# Editing a nanobody against a cupin domain protein

Target, an (S)-ureidoglycine aminohydrolase cupin domain-containing protein from Betaproteobacteria: MAPEIILIDSTEGHPPTRDQPRADRRVHGAPQRETWTLHEAGPMSAGIWTCEVGRWRIAFPAGRQEFFHVLQGRVRLHGPVGAVDVGPGQGAVIPPGFAGEFEVLEPVRKQFVLVDVNG

Starting binder, a 126-residue nanobody: QVQLVESGGGLVQAGGSLRLSCAASGNISKLKVMGWYRQTPGSQRELVATIQYEMYDYAGNTNYVDSVKGRFTISGDNAKNTVYLQMSSLKPEDTAVYYCNLKQYVPSLRRVYDYWGQGTQVTVSS

Folding the sequences together gives this model.
Amino acid sequence: MAPEIILIDSTEGHPPTRDQPRADRRVHGAPQRETWTLHEAGPMSAGIWTCEVGRWRIAFPAGRQEFFHVLQGRVRLHGPVGAVDVGPGQGAVIPPGFAGEFEVLEPVRKQFVLVDVNG
Amino acid sequence: QVQLVESGGGLVQAGGSLRLSCAASGNISKLKVMGWYRQTPGSQRELVATIQYEMYDYAGNTNYVDSVKGRFTISGDNAKNTVYLQMSSLKPEDTAVYYCNLKQYVPSLRRVYDYWGQGTQVTVSS
């Protein structure tokens, strides 16, 4: 089968993977998160992610990074230097080795690319 | 083609311990749930424990059925696509066939697909 272009735009017709932040990492709330992995090849995954209002601690290993682009809602990434808000039409990178907090200020829908280079 | 291979089952006396292992091979996602289910004759498979690997919790997020909390520990090595179930304080009611399970999103099917191992027998004598 020849490779085809995969649109990262629709979740119609299929249930997501659902989860919540681990209880010991929650700062506020217990937000439901939904992930549609629409493509995965080698080190790269791409898809759609949604999340309710909440805040939790995150830590990426050296081999993981994420690019995301917000379609709806608003998030705040809290790092060692300060916080960065990302709203509709904006993108951001959570870099390898980042440790901080992910906060959802308004229910969010985002496109993501996740890269894992250490298998 | 995803394959799951379990090992570590056997016969053990009540109060004893066993460690199950499951290795997955083939096209394995980094965003997946691996875990263990068990089945007694005449019953449906029931959840025992899972470990979920998702974008923000690198170590994996574990979950257990109430009847095994404090006695069983699931752990994994996501780089090797391998999970373990350390079972301690075993009781006769833990006797079952234990199945490794992997759930991952399959983009072409636009759904989560379940993969199962062949099962390994655990027998706990009184």

Residues are numbered sequentially along each chain, without an antibody numbering scheme. At the starting site, the binder's CDR2 loop reaches a pocket formed by target W49, I58, F60, E66, F102 and K110, with several target arginines nearby. CDR1 lies by target E40, L114 and D116, and CDR3 by target H14, T37 and L38.

All complexes here are computer models, and every binding outcome is a prediction drawn from them rather than a measurement. Each candidate is made from, and compared with, the best design so far, called the template.

## 1. E54->D

Does E54->D cost us anything in binding? No, predicted binding improves, and this candidate becomes the template.

The shorter CDR2 acid keeps the salt bridge with target R33 and the backbone hydrogen bond to target R64, and stays near the like-charged target D19. Elsewhere, binder Y105 and P107 gain contact with target H14 and T37, respectively, while binder L31 leaves target L114. The unchanged contacts at position 54 do not explain the gain.

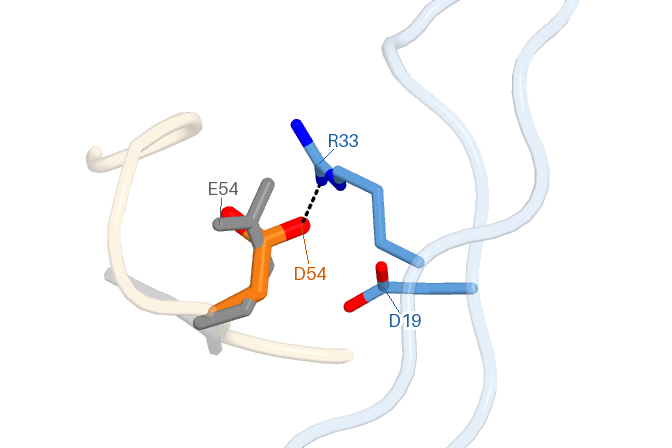
E54->D beside target D19 and R33, with the old side chain in gray, the new one in orange and target residues in blue. In every panel, a dashed line is a polar contact in that particular model; the description keeps to bonds found in a majority of the models.

## 2. Y56->F

What happens to affinity when Y56->F is introduced? Predicted affinity falls, so the template stands.

In CDR2, binder Y56 nestles among target W49, W56, I58, F60, E66 and F102 and hydrogen-bonds to target E66 and K110. Phenylalanine still meets target W49, I58 and F102, but has no hydroxyl to make those bonds. The pocket appears to need a polar tip as well as a ring.

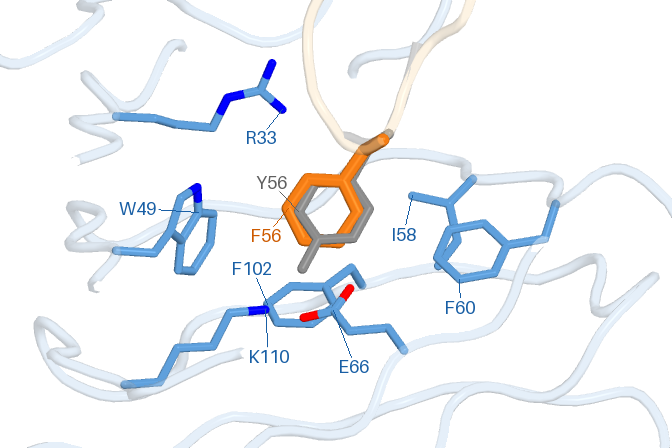
Y56->F among target W49, I58, F60, E66, F102 and K110.

## 3. Y56->I

May I ask whether Y56->I is bad news for binding? Yes, predicted binding is far weaker, and the edit is dropped.

Isoleucine loses the hydrogen bonds to target E66 and K110 and retains only target W49 as a packing partner. A short, branched side chain probably cannot fill the space that a flat ring occupies.

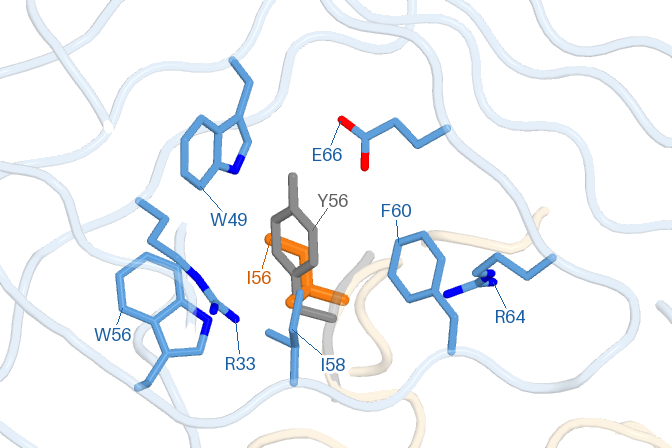
Y56->I with target W49, W56, I58, F60 and E66.

## 4. P107->L

Does P107->L cost us any binding? No, predicted binding holds about level, and the template keeps proline.

This CDR3 proline rests on target T37, L38 and H39. Leucine keeps L38 and H39 but lets go of T37, with small contact shifts elsewhere. The target strand seems to accept another nonpolar side chain without rewarding extra bulk.

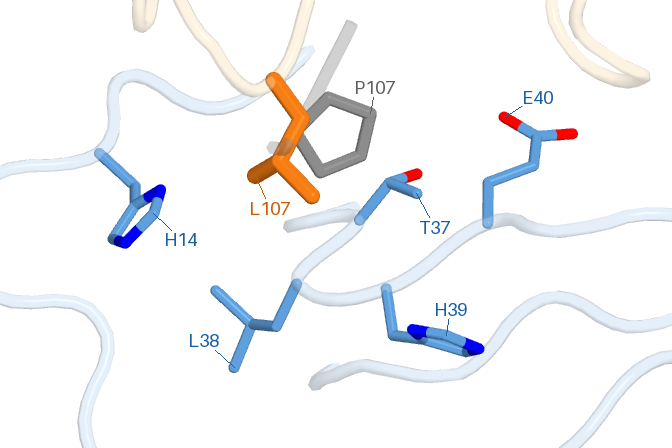
P107->L beside target T37, L38, H39 and E40.

## 5. Y105->F

What does Y105->F do to affinity? Computed affinity drops sharply, and the template is unchanged.

Binder Y105, in CDR3, hydrogen-bonds to target H14 and lies against H14 and P15. Phenylalanine sits against target T37 and L38 instead, and binder P107 loses its contact with T37. The hydroxyl plausibly holds the ring on the target's histidine loop.

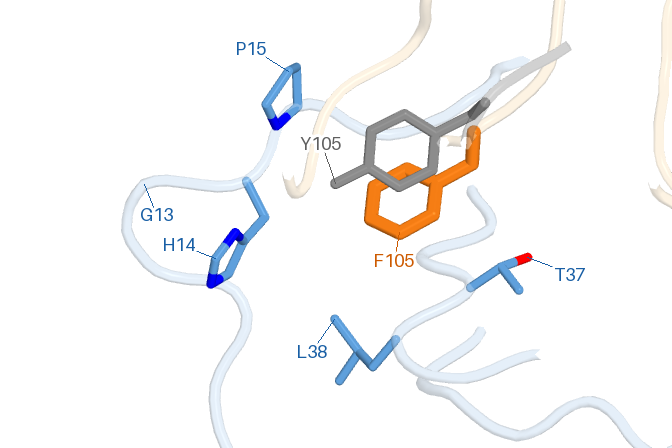
Y105->F with target H14, P15, T37 and L38.

## 6. I28->L + Y58->P + V112->P

Is I28->L + Y58->P + V112->P bad news for binding? No, it is good news: predicted binding improves, and all three edits enter the template.

Binder positions 28, in CDR1, and 112, in CDR3, have no lasting contact with the target before or after. In CDR2, Y58 lies on target P61, whereas the new proline meets target A59. Binder K30 also gains contacts with target P43 and L114, and binder L31 with target T35. Proline may stiffen the loops usefully, but no single edit can take the credit.

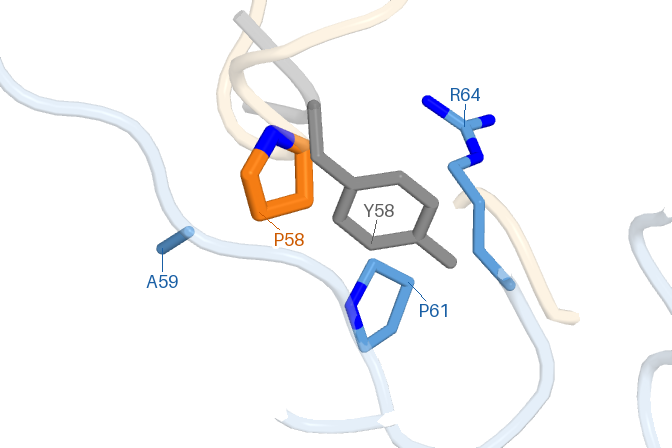
Y58->P near target A59, P61 and R64.

## 7. Y56->T

Is there a binding cost to Y56->T? Yes, the predicted loss is large, so tyrosine stays.

Threonine reaches only target I58. The hydrogen bonds to target E66 and K110 disappear, as does a backbone bond with target A59. Threonine has a hydroxyl, but presumably carries it too close to the backbone to reach the pocket's charged residues.

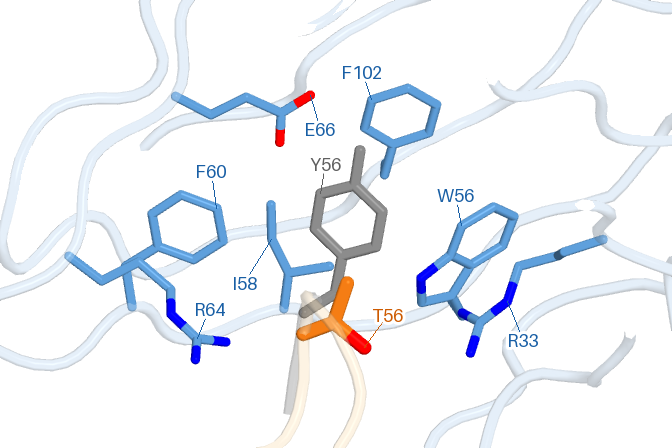
Y56->T with target I58, F60, E66 and F102.

## 8. R110->P

How does affinity respond to R110->P? It falls steeply in the model, and the template keeps arginine.

Binder R110, in CDR3, leans on target H14, while proline only grazes target G13 and P15. Over in CDR1, binder K30 loses its bonds to target E40, G42 and P43. Losing the long side chain and constraining the backbone may together disturb how the whole binder sits.

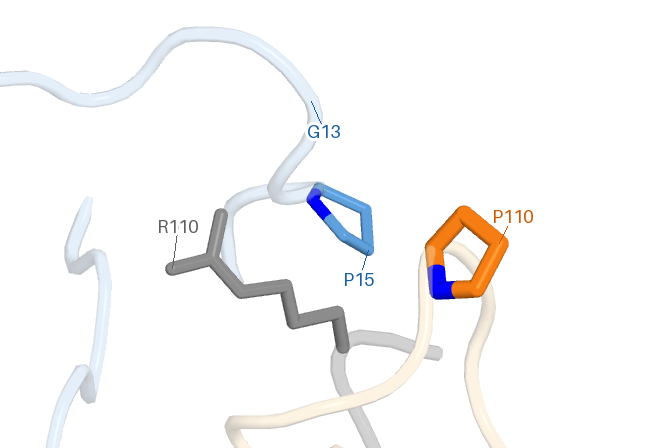
R110->P near target G13 and P15, with the old binder laid onto the new pose.

## 9. A59->E

Would A59->E be bad news for binding? It is neither good nor bad: predicted binding is about the same, and the template keeps alanine.

Binder A59, in CDR2, only brushes target R22 and R25. Glutamate forms salt bridges with both, and binder D57 gains one with R22. These contacts do not explain the level result. Perhaps the cost of removing water and ordering flexible side chains offsets the attraction.

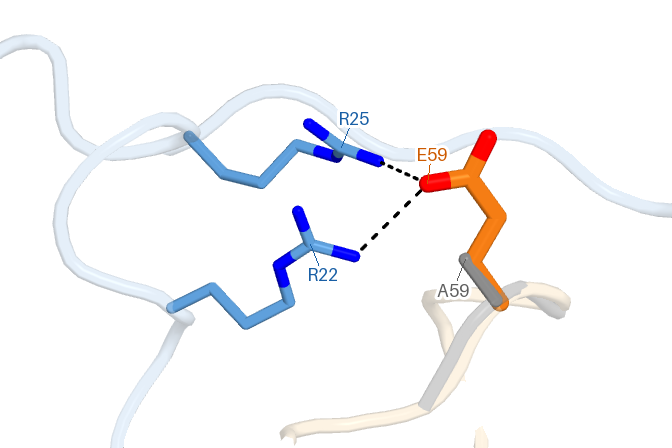
A59->E beside target R22 and R25.

## 10. D57->I

Does D57->I cost us anything in binding? Yes, binding is predicted to weaken, and the edit is set aside.

Binder D57, in CDR2, both touches target R25 and forms a salt bridge with it. Isoleucine preserves the touch but cannot pair with the charge, which suggests that the acid matters here.

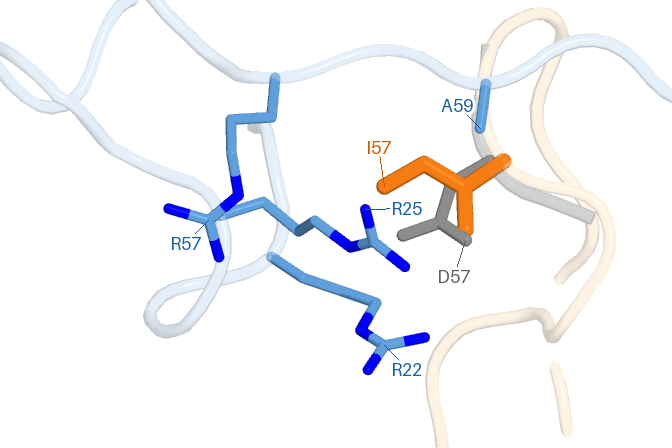
D57->I with target R22, R25, R57 and A59.

## 11. D54->K

What happens to affinity with D54->K? Modelled affinity falls, so aspartate remains.

Reversing this CDR2 charge relieves the repulsion from target D19 and adds a hydrogen bond to the backbone of target Q20. However, it replaces the salt bridge to target R33 with neighboring positive charges. Pairing with R33 seems to matter more than accommodating D19.

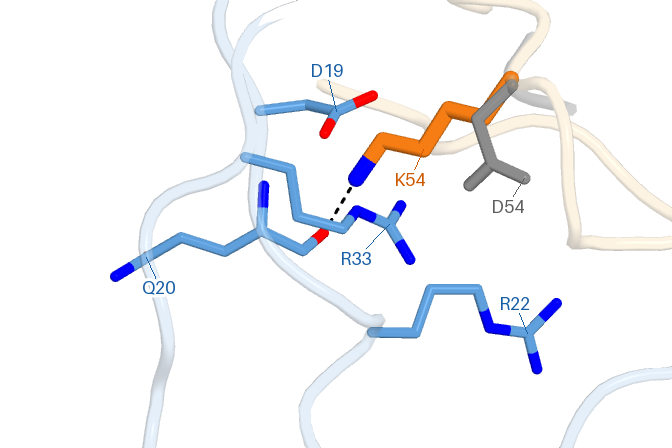
D54->K among target D19, Q20, R22 and R33.

## 12. M55->Q + P58->L + P107->L

May I ask if M55->Q + P58->L + P107->L is bad news? Yes, predicted binding is much weaker, and none of these edits is kept.

Binder M55, in CDR2, lies against target F112 and L114. Glutamine gives up F112 and gains a hydrogen bond to target E66. Leucine at binder position 58 meets target P61 instead of A59, and leucine at 107 loses target T37. Since P107->L alone is neutral on an earlier template, suspicion falls on the CDR2 edits, though their effects cannot be separated.

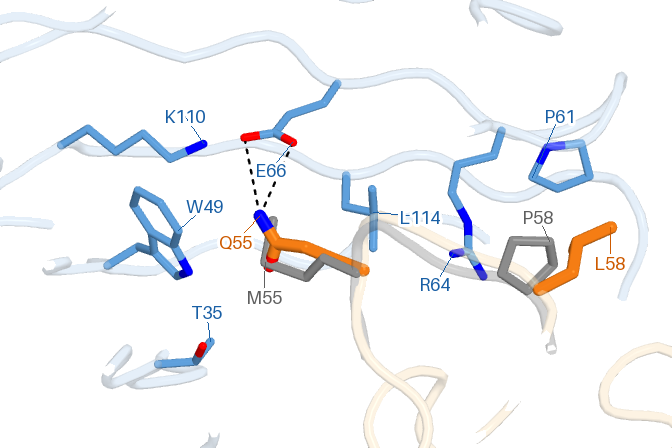
M55->Q + P58->L with target W49, P61, R64, E66 and L114.

## 13. K30->V

Do we give up any binding with K30->V? No, predicted binding strengthens, and this candidate becomes the template.

The CDR1 lysine makes a salt bridge and a backbone hydrogen bond with target E40, and bonds to the backbone of target G42 and P43. Valine loses all of these, keeps the packing against target L114 and D116, and adds target R64. Binder Y105 also picks up target T37. A compact nonpolar residue may suit this patch because it is cheaper to bury and hold still than lysine.

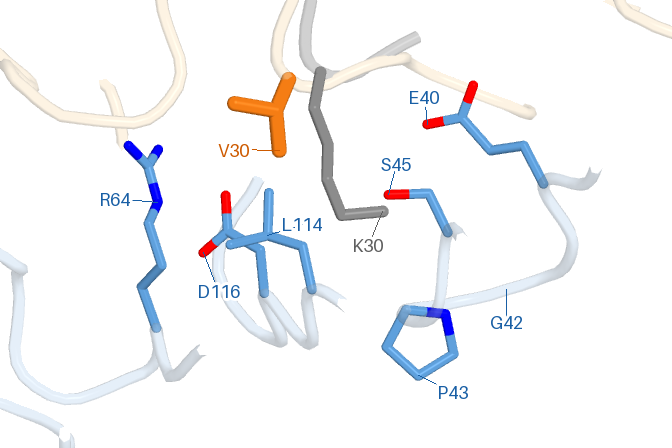
K30->V with target E40, G42, P43, R64, L114 and D116.

## 14. P107->V

What becomes of affinity after P107->V? It is predicted to hold steady, and proline stays in the template.

Valine covers the same target residues, T37, L38 and H39, although binder Y105 loses its packing against target H14. As with leucine, another nonpolar residue appears able to stand in for this CDR3 proline.

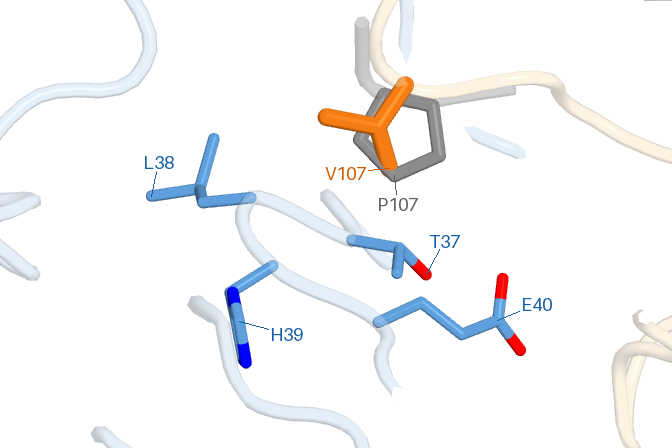
P107->V along target T37, L38, H39 and E40.

## 15. V33->T

Is V33->T bad news for the binder? No, nor is it good news: expected binding is about the same, and the template keeps valine.

Neither residue at this CDR1 position makes a persistent contact with the target. Their shapes are similar, so the edit probably leaves the interface undisturbed.

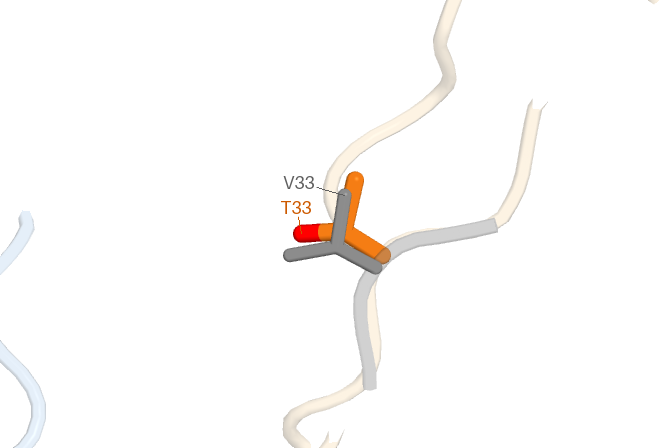
V33->T, with no target residue close enough to be drawn.

## 16. D57->S + P107->G + R110->K

Does D57->S + P107->G + R110->K cost us binding? Yes, a great deal in the prediction, and the template stands.

In CDR2, serine loses the salt bridge with target R25. In CDR3, glycine gives up target T37, L38 and H39, and lysine leaves target H14, merely skimming G13 and P15. Binder Y105 also loses its hold on target H14. With several supports removed together, the share of each edit is unknown.

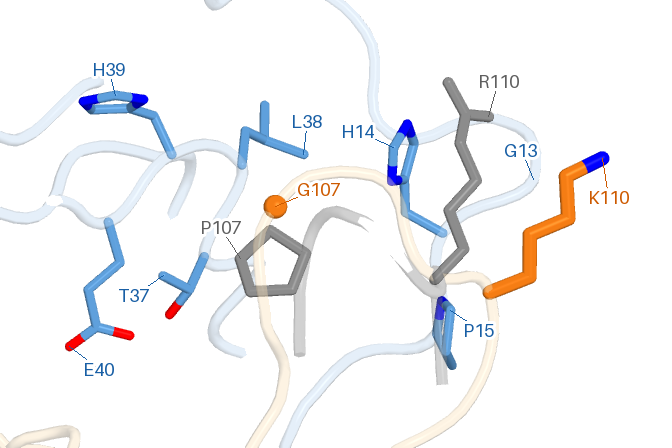
P107->G + R110->K with target G13, H14, P15, T37, L38 and H39.

## 17. Y105->A + P107->L + R110->K

What happens to affinity when Y105->A + P107->L + R110->K is introduced? Predicted affinity falls a long way, and the edits are discarded.

All three lie in CDR3. Alanine loses tyrosine's hydrogen bond and packing at target H14, P15 and T37, and scarcely reaches target T17. Leucine retains only target T37, and lysine finds no stable partner. Releasing target H14 is a plausible cause, in line with candidates 5 and 8, but no edit is isolated here.

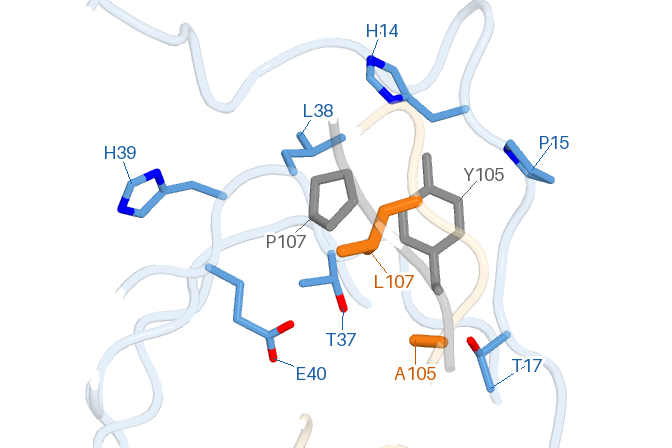
Y105->A + P107->L with target H14, P15, T17, T37, L38 and H39.

## The resulting design and what the target favors

The best design overall is candidate 13, which carries I28->L + K30->V + E54->D + Y58->P + V112->P. It is predicted to bind far better than the starting nanobody, and its interface is modelled with confidence.

Final sequence: QVQLVESGGGLVQAGGSLRLSCAASGNLSVLKVMGWYRQTPGSQRELVATIQYDMYDPAGNTNYVDSVKGRFTISGDNAKNTVYLQMSSLKPEDTAVYYCNLKQYVPSLRRPYDYWGQGTQVTVSS

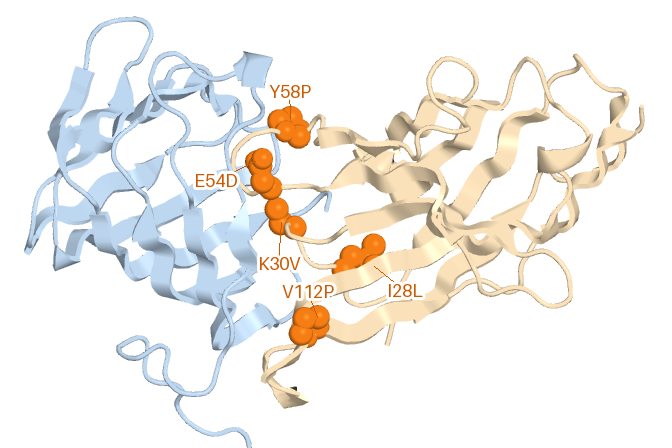
The whole final complex, with the target in pale blue, the binder in pale orange and side chains that differ from the start as orange spheres.

The predictions favor an interface built on two binder tyrosines, each with its hydroxyl. Y56 fills the pocket and bonds to target E66 and K110, while Y105 holds target H14, with binder R110 alongside. They also favor acids at binder positions 54 and 57, facing target R33 and R25, with aspartate preferred to glutamate at 54.

Around these, the models favor nonpolar binder residues: valine over lysine at 30, and proline, valine or leucine at 107. Binder M55 and P58 are reasonable to keep, though the evidence comes only from combined edits.

The edits to avoid are those that shrink either tyrosine or remove its hydroxyl, put proline at binder position 110, reverse the charge at 54 or remove it at 57. Extra salt bridges alone, as at binder position 59, do not guarantee better predicted binding.